Biochemist: The target is an SCO5918 family protein from Streptomycetaceae: MRCVIAGVAFDLTKDGVVAAMKGVKAEPATGVYVIVGRGHYPVKQVGEVVTGQDRRDFTATEVARAMTRLGFTVRDAAAEAAARELTPLEAASAMLGTPMSA

The starting antibody Fv, numbered sequentially along each chain, is: VH: QVQLVQSGAEVKKPGASVKVSCKASGYTFTGGLMHWVRQAPGQGLEWMGYILINHGITSYHQNFKDRVTMTRDTSISTAYMELSRLRSDDTAVYYCARTERRRGRGNGLDIWGQGTTVTVSS VL: DIVMSQSPSSLSASVGDRVTITCKSSQSLYYEYRDKNLLAWYQQKPGKSPKLLIYWADSRASGVPDRFSGSGSGTDFTLTISSLQPEDFATYYCQQSSDGPTFGQGTKLEIK

A model of the two together, with the target as the first chain:
């Protein structure tokens, strides 16, 4: 699949991405990440490793779109974390829709 | 200073192979792409392919994909281009050229090797 | 392949002249994420390697004199030399990088 990342045209394949990420330790995934094998890699890390371009020269969005088109799973760690962090009070209020008695 | 130094001129017979080297100095070799471009006598520039130095991933132009192999050795900061089954119309100057990986720079080929003349004659 | 067509194929001009070379691509070279066009210009003197002049259609490379300028967008691009100098006698190539790179056929600039 041909795609432009950081203003450079690359011929990317799913197998090529898997090969490029082999042996790469995942950075902490605090935002959008790609599942490659058993690893959860931030999309900016994947873009930098796969293309050799400085991560400041491309967007998370263009890499995320490319990885999705190649058939990788792309997720958002911040959205997942936010969904789990409701307090018992907040969860109860949201579910019942009733005011809390002081 | 940044430079790309290529191996010397080659004379080959049809059917042979040639392997051209391109040694990089003055920058972080593993941080970019190396392109190979050739120029037949009196003709324009023809892109052959690139190699991504970090992982060795290649992209070849359709005209060369069956005969070209691009490799690199990061321990000596050297890229290689091998062209097999040579024919007389492969006579050309072969260049390596890099794409700079600094933030805010474009994707132009900003540093070129001096060129390697390959002559294919019977 | 994206086809790159240069015009003219050759021209003769005098020192001090304003020179314009055009380049047309068969597809748009616009890159939305940077609001730039993926087009470069190179100068090549006989027996020498090409030298990058312009990248992103309108940005001068380091060390390139300000008499060289690039313009255009989408499919139509222009290299301008505002006051031709004796050392500008060369062949000029445009190059796209929106897909696998391709070069125009070249424009040979000769001095009268």
């Amino acid at each position: 699949m041909r795609c432009v990342i950081a203003g450079v045209a690359f011929d990317l394949t799913k197998d090529g991405v898997v090969a490029a990420m082999k042996g790469v330790k995942a950075e902490p995934a605090t935002g959008v990440y790609v599942i490659v094998g058993r690893g959860h890699y931030p999309v900016k890390q994947v873009g930098e490793v796969v293309t050799g371009q400085d991560r400041r020269d491309f967007t998370a969005t263009e890499v995320a779109r490319a990885m999705t088109r190649l058939g990788f799973t792309v997720r958002d760690a911040a959205a997942e974390a936010a969904a789990r962090e409701l307090t018992p009070l907040e969860a109860a209020s949201a579910m019942l829709g009733t005011p809390m008695s002081a | 200073q940044v430079q790309l130094v290529q191996s010397g001129a080659e004379v080959k017979k049809p059917g042979a192979s040639v392997k051209v080297s391109c040694k990089a100095s003055g920058y972080t070799f593993t941080g970019g792409l190396m392109h190979w471009v050739r120029q037949a006598p009196g003709q324009g520039l023809e892109w052959m392919g690139y190699i991504l130095i970090n992982h060795g991933i290649t992209s070849y132009h359709q005209n060369f994909k069956d005969r070209v192999t691009m490799t690199r050795d990061t321990s000596i900061s050297t890229a290689y281009m091998e062209l097999s089954r040579l024919r007389s119309d492969d006579t050309a100057v072969y260049y390596c050229a890099r794409t700079e990986r600094r933030r805010g720079r474009g994707n132009g080929l900003d540093i070129w090797g001096q060129g390697t003349t390959v002559t294919v004659s019977s | 392949d994206i086809v790159m067509s240069q015009s003219p194929s050759s021209l003769s001009a005098s020192v001090g002249d304003r020179v314009t070379i055009t380049c047309k691509s068969s597809q748009s070279l616009y890159y939305e994420y940077r609001d730039k066009n993926l087009l470069a210009w190179y100068q090549q003197k006989p027996g020498k390697s090409p030298k990058l002049l312009i990248y992103w259609a309108d940005s001068r490379a380091s060390g390139v004199p300000d008499r060289f300028s690039g313009s255009g967008s989408g499919t139509d691009f222009t290299l301008t030399i505002s006051s031709l100098q004796p050392e500008d006698f060369a062949t000029y190539y445009c190059q796209q990088s929106s897909d696998g790179p391709t070069f125009g056929q070249g424009t040979k600039l000769e001095i009268k």

How does it sit?

Structural biologist: All structures and effects here are predictions, not binding measurements. I label antibody residues VH or VL; the rest are the target's. VH L33 and VH Y50 rest against strand residue F10, while CDR-H3 reaches the stretch from G52 to D57. CDR-L1 covers the A6–G7 loop and the helix bearing E62 and R65, and CDR-L3 meets R2. Each variant is compared with the template, the best design so far.

Biochemist: In CDR-L3, VL G100 grazes R2 and A9. What does VL G100H do?

Structural biologist: It is expected to help, and joins the template. Histidine lies against R2 and hydrogen-bonds to it and D11, probably spanning a gap that glycine cannot.

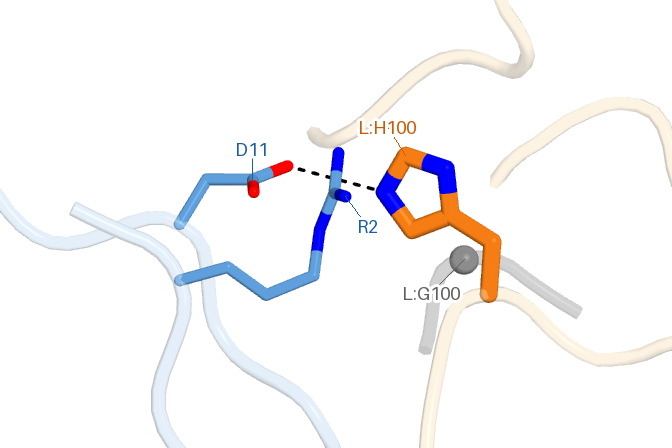
VL G100H near R2 and D11, with the old residue gray, the new orange and target residues blue. Dashes in these pictures mark polar contacts in a single prediction; the text counts only contacts that most of the models share.

Biochemist: VH R101 in CDR-H3 hydrogen-bonds to the G52 backbone. And VH R101N?

Structural biologist: That is predicted to be neutral, so arginine stays. Asparagine only brushes A6, Q53 and D57, but a new salt bridge from VL E32 to R65 may compensate.

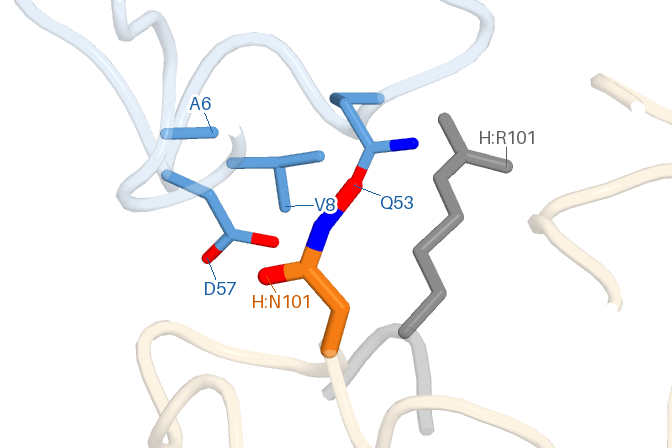
VH R101N, old binder overlaid on the new pose, with A6, V8, Q53 and D57.

Biochemist: VH R103 lies against R56, another positive charge. What about VH R103Y?

Structural biologist: No real change is expected, and the template stands. Tyrosine also rests on R56, suggesting that the repulsion costs little.

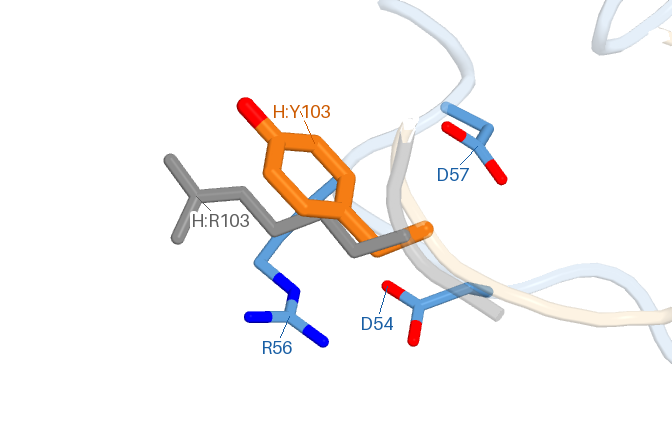
VH R103Y with D54, R56 and D57.

Biochemist: VL D99E lengthens the CDR-L3 acid that pairs with R2. How does it fare?

Structural biologist: It is predicted to bind worse. The salt bridge may need the shorter side chain, but the pose is too uncertain to tell.

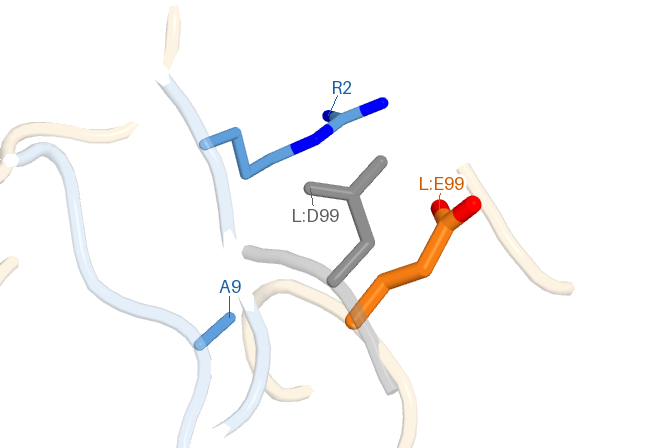
VL D99E with R2 and A9.

Biochemist: VH E100 in CDR-H3 has no consistent target contact. What of VH E100P?

Structural biologist: This replacement is predicted to boost binding and is kept. Proline only skims Q53, but VH T99 now meets V8 and VL E32 pairs with R65, although VL H100 loses its D11 bond. Proline may favorably restrain the loop.

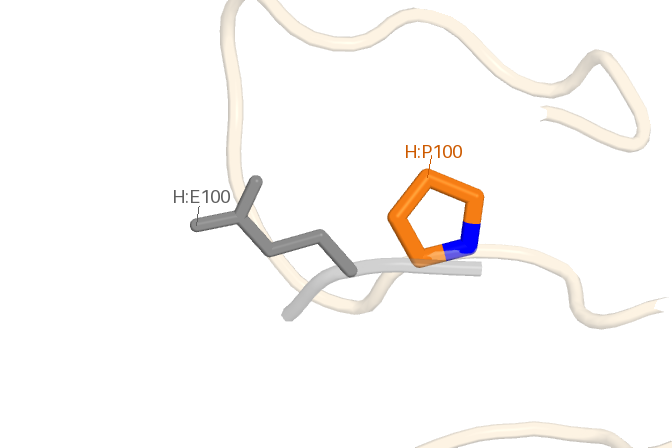
VH E100P, with no target residue close enough to draw.

Biochemist: VL Y31 in CDR-L1 touches V4 and hydrogen-bonds to E62 and the A6 and G7 backbone. What happens with VL Y31F?

Structural biologist: It is expected to hurt. Phenylalanine contacts V4 and E62 but makes none of those bonds, which points to the missing hydroxyl.

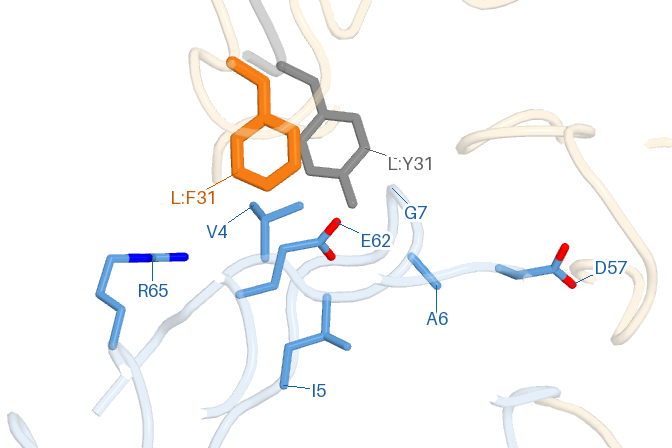
VL Y31F with V4, A6, G7 and E62.

Biochemist: And VL Y31Q, putting an amide in that spot?

Structural biologist: Binding is predicted to diminish sharply. Glutamine hardly reaches V4 and E62, so polarity apparently cannot substitute for the ring's length and packing.

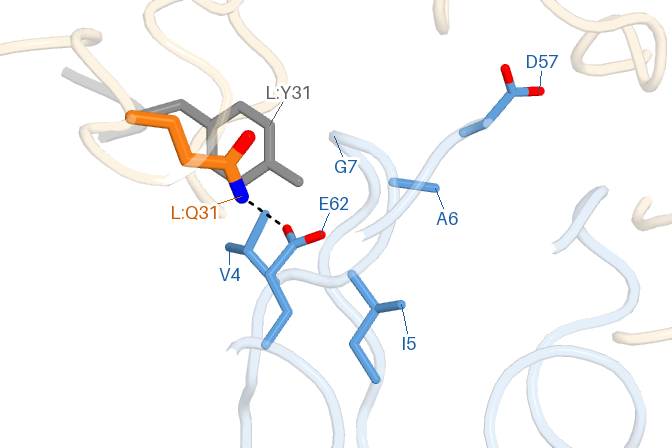
VL Y31Q with V4, A6, G7 and E62.

Biochemist: In CDR-H2, VH L52 contacts F10 and T51. What does VH L52I do?

Structural biologist: It is predicted to be beneficial and is carried forward. Isoleucine keeps F10, while VH G32, VH N54 and VH H55 gain hydrogen bonds to the backbone of G52, V49 and V50, respectively. VH S59 loses its bond to D11. Branching nearer the main chain may seat the neighboring residues better.

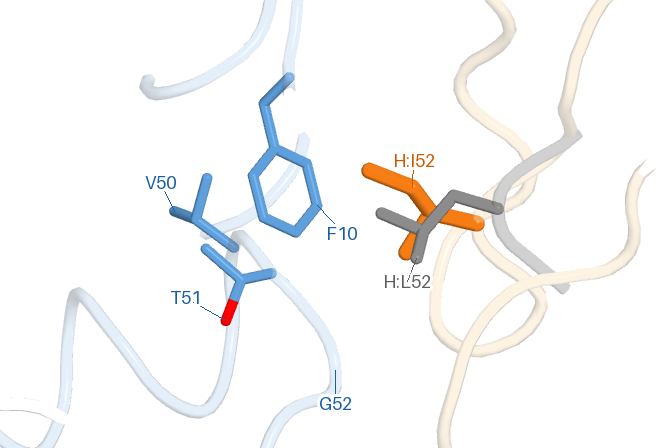
VH L52I with F10, V50, T51 and G52.

Biochemist: VL H100 now only brushes R2 and A9. How about VL H100L?

Structural biologist: The prediction is neutral, so histidine remains. Leucine lies against R2 and D11, suggesting that hydrogen bonding is dispensable here.

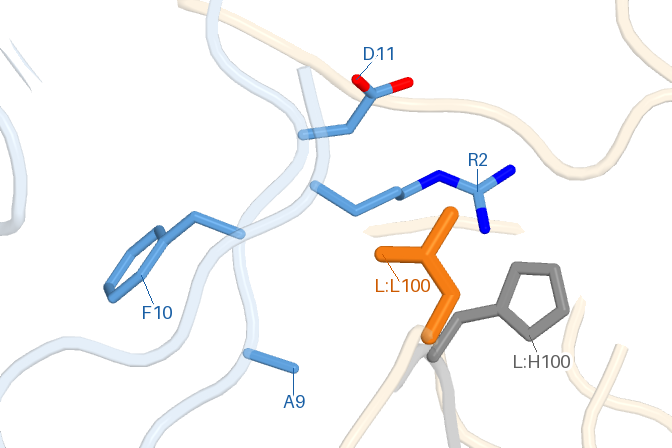
VL H100L with R2, A9, F10 and D11.

Biochemist: VH Y50 in CDR-H2 presses on F10 and hydrogen-bonds to the D11 backbone. What follows from VH Y50G?

Structural biologist: That variant is predicted to bind far worse. No reliable pose emerges, so blaming the missing ring and hydroxyl is only an inference.

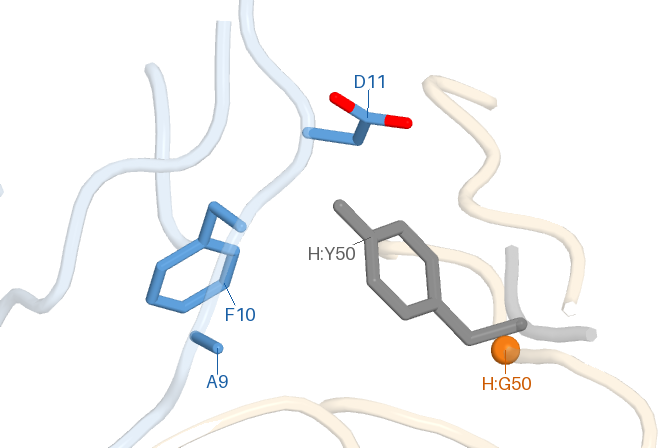
VH Y50G with A9, F10 and D11.

Biochemist: VH G32 in CDR-H1 shares a main-chain hydrogen bond with G52. And VH G32L?

Structural biologist: It is predicted to be deleterious. The bond disappears and leucine scarcely meets G52, perhaps because its bulk keeps the backbones apart.

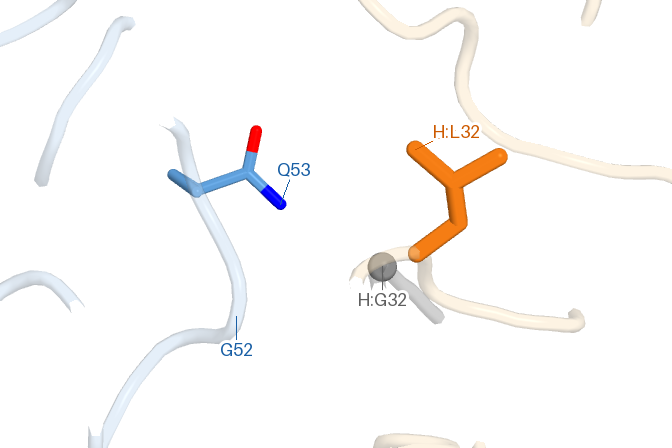
VH G32L with G52 and Q53.

Biochemist: What about VL Y31H, a different ring where tyrosine bonds to A6, G7 and E62?

Structural biologist: It is expected to hurt badly. Histidine retains only V4, and is probably too short to reach the hydroxyl's partners.

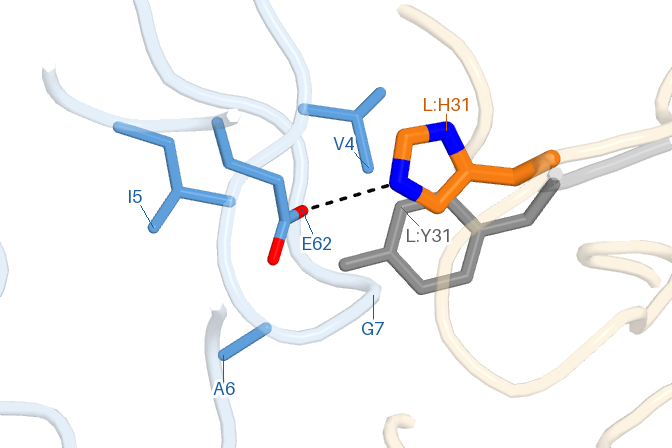
VL Y31H with V4, A6, G7 and E62.

Biochemist: And VL H100P, at that light contact with R2 and A9?

Structural biologist: Worse binding is predicted, although proline sits against R2. The contacts do not explain it; proline may constrain CDR-L3 unfavorably.

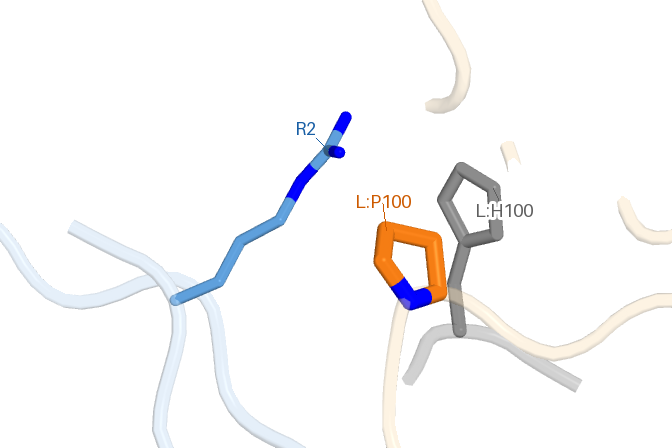
VL H100P with R2.

Biochemist: VH Y50V puts a small hydrophobic group where tyrosine meets F10 and D11. What is the result?

Structural biologist: It is predicted to be strongly deleterious. Valine makes no lasting target contact, and the bond from VH G32 to G52 goes too. As with glycine, the likely problem is lost reach to the strand.

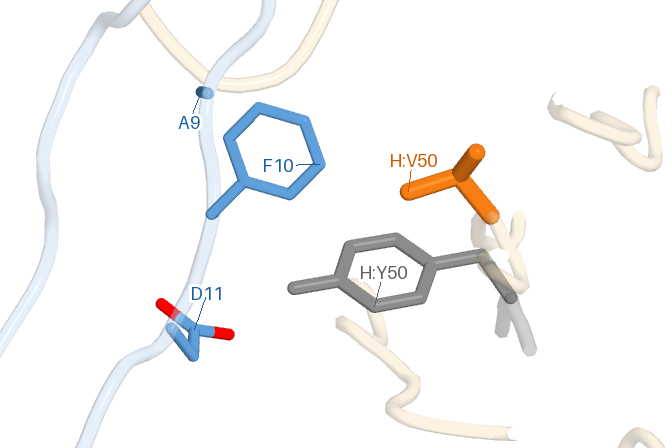
VH Y50V with A9, F10 and D11.

Biochemist: VL S98 in CDR-L3 skims V4 and A9. How does VL S98L compare?

Structural biologist: It is predicted to diminish binding. Leucine settles against V4, but the salt bridge from VL E32 to R65 is lost, which may outweigh the added packing.

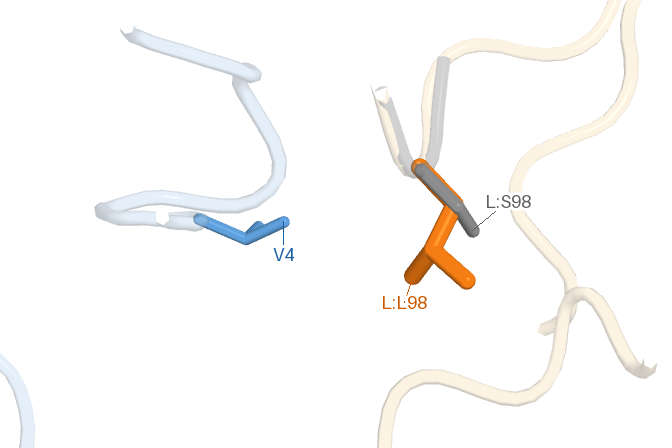
VL S98L with V4.

Biochemist: VH R105 in CDR-H3 has no stable partner on the target. What does VH R105G do?

Structural biologist: This variant is predicted to bind better and becomes the template. Glycine has no partner either, but the VH P100 backbone now bonds to Q53, VH R101 makes a main-chain bond with D54, and VH R103 leaves R56. Glycine's flexibility plausibly lets the loop resettle.

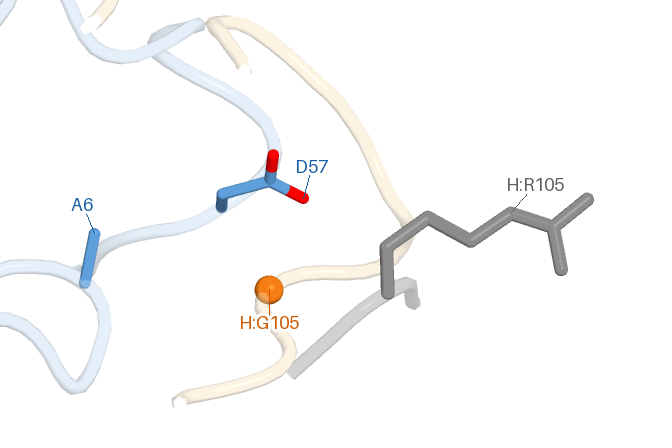
VH R105G, old binder overlaid on the new pose, with A6 and D57.

Biochemist: In that loop, VH R102 lies against D54 and R56 and forms a salt bridge with D57. What about VH R102Q?

Structural biologist: The replacement is expected to hurt. Glutamine only grazes D57, and the loop's bonds to Q53 and D54 vanish. The salt bridge seems to hold the loop in place despite the nearby positive R56.

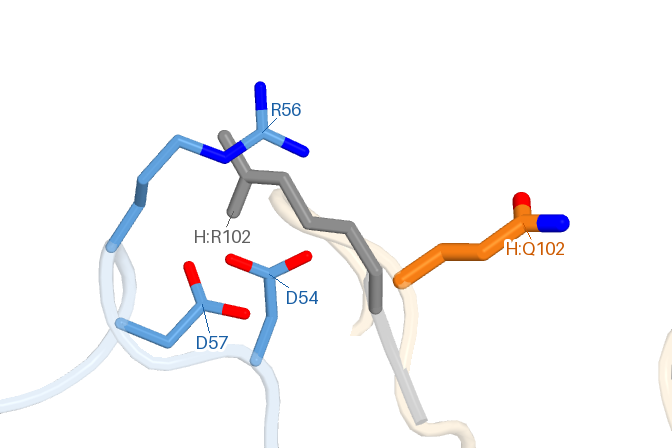
VH R102Q with D54, R56 and D57.

Biochemist: And VH R102W, offering those same residues a large ring?

Structural biologist: It too is predicted to bind worse. Tryptophan rests on R56, but the salt bridge and the same backbone bonds are lost, so bulk apparently cannot replace charge.

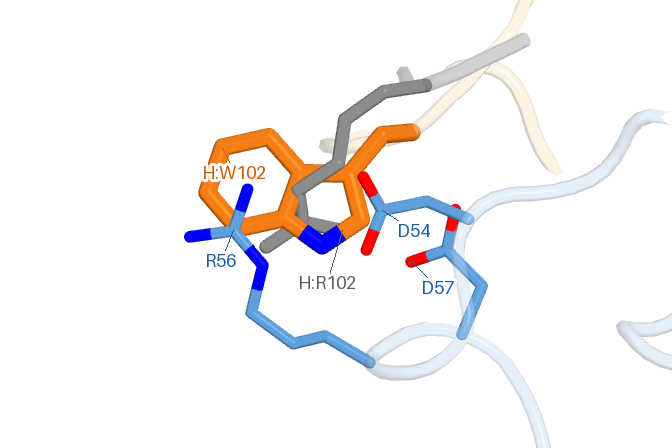
VH R102W with D54, R56 and D57.

Biochemist: Which design comes out best overall?

Structural biologist: The one combining VH L52I/E100P/R105G with VL G100H. It is predicted to bind far better than the start, with a confidently modelled interface.

Its sequences are: VH: QVQLVQSGAEVKKPGASVKVSCKASGYTFTGGLMHWVRQAPGQGLEWMGYIIINHGITSYHQNFKDRVTMTRDTSISTAYMELSRLRSDDTAVYYCARTPRRRGGGNGLDIWGQGTTVTVSS VL: DIVMSQSPSSLSASVGDRVTITCKSSQSLYYEYRDKNLLAWYQQKPGKSPKLLIYWADSRASGVPDRFSGSGSGTDFTLTISSLQPEDFATYYCQQSSDHPTFGQGTKLEIK

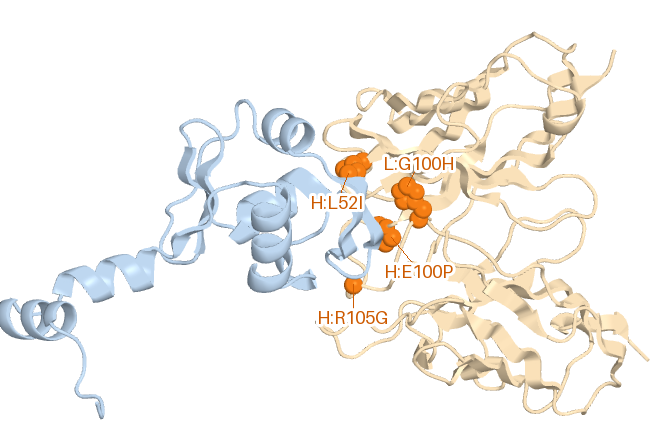
The final complex, target pale blue and binder pale orange, with side chains that differ from the start as orange spheres.

Biochemist: So what does this target want from a binder?

Structural biologist: The predictions favor tyrosines that both pack and hydrogen-bond: VL Y31 at V4, the A6–G7 loop and E62, and VH Y50 at F10 and D11. They also favor matched charges, with aspartate at VL 99 facing R2 and arginine at VH 102 facing D57.

Around those anchors, they reward residues that seem to let the heavy-chain loops bond along V49 to D54: glycine at VH 32 and VH 105, isoleucine at VH 52 and proline at VH 100. Histidine or leucine suits VL 100, and VH 101 and VH 103 tolerate the replacements tried on an earlier template. The predictions argue against replacing either tyrosine, removing the charge at VH 102, lengthening the acid at VL 99, putting leucine at VH 32 or VL 98, or placing proline at VL 100.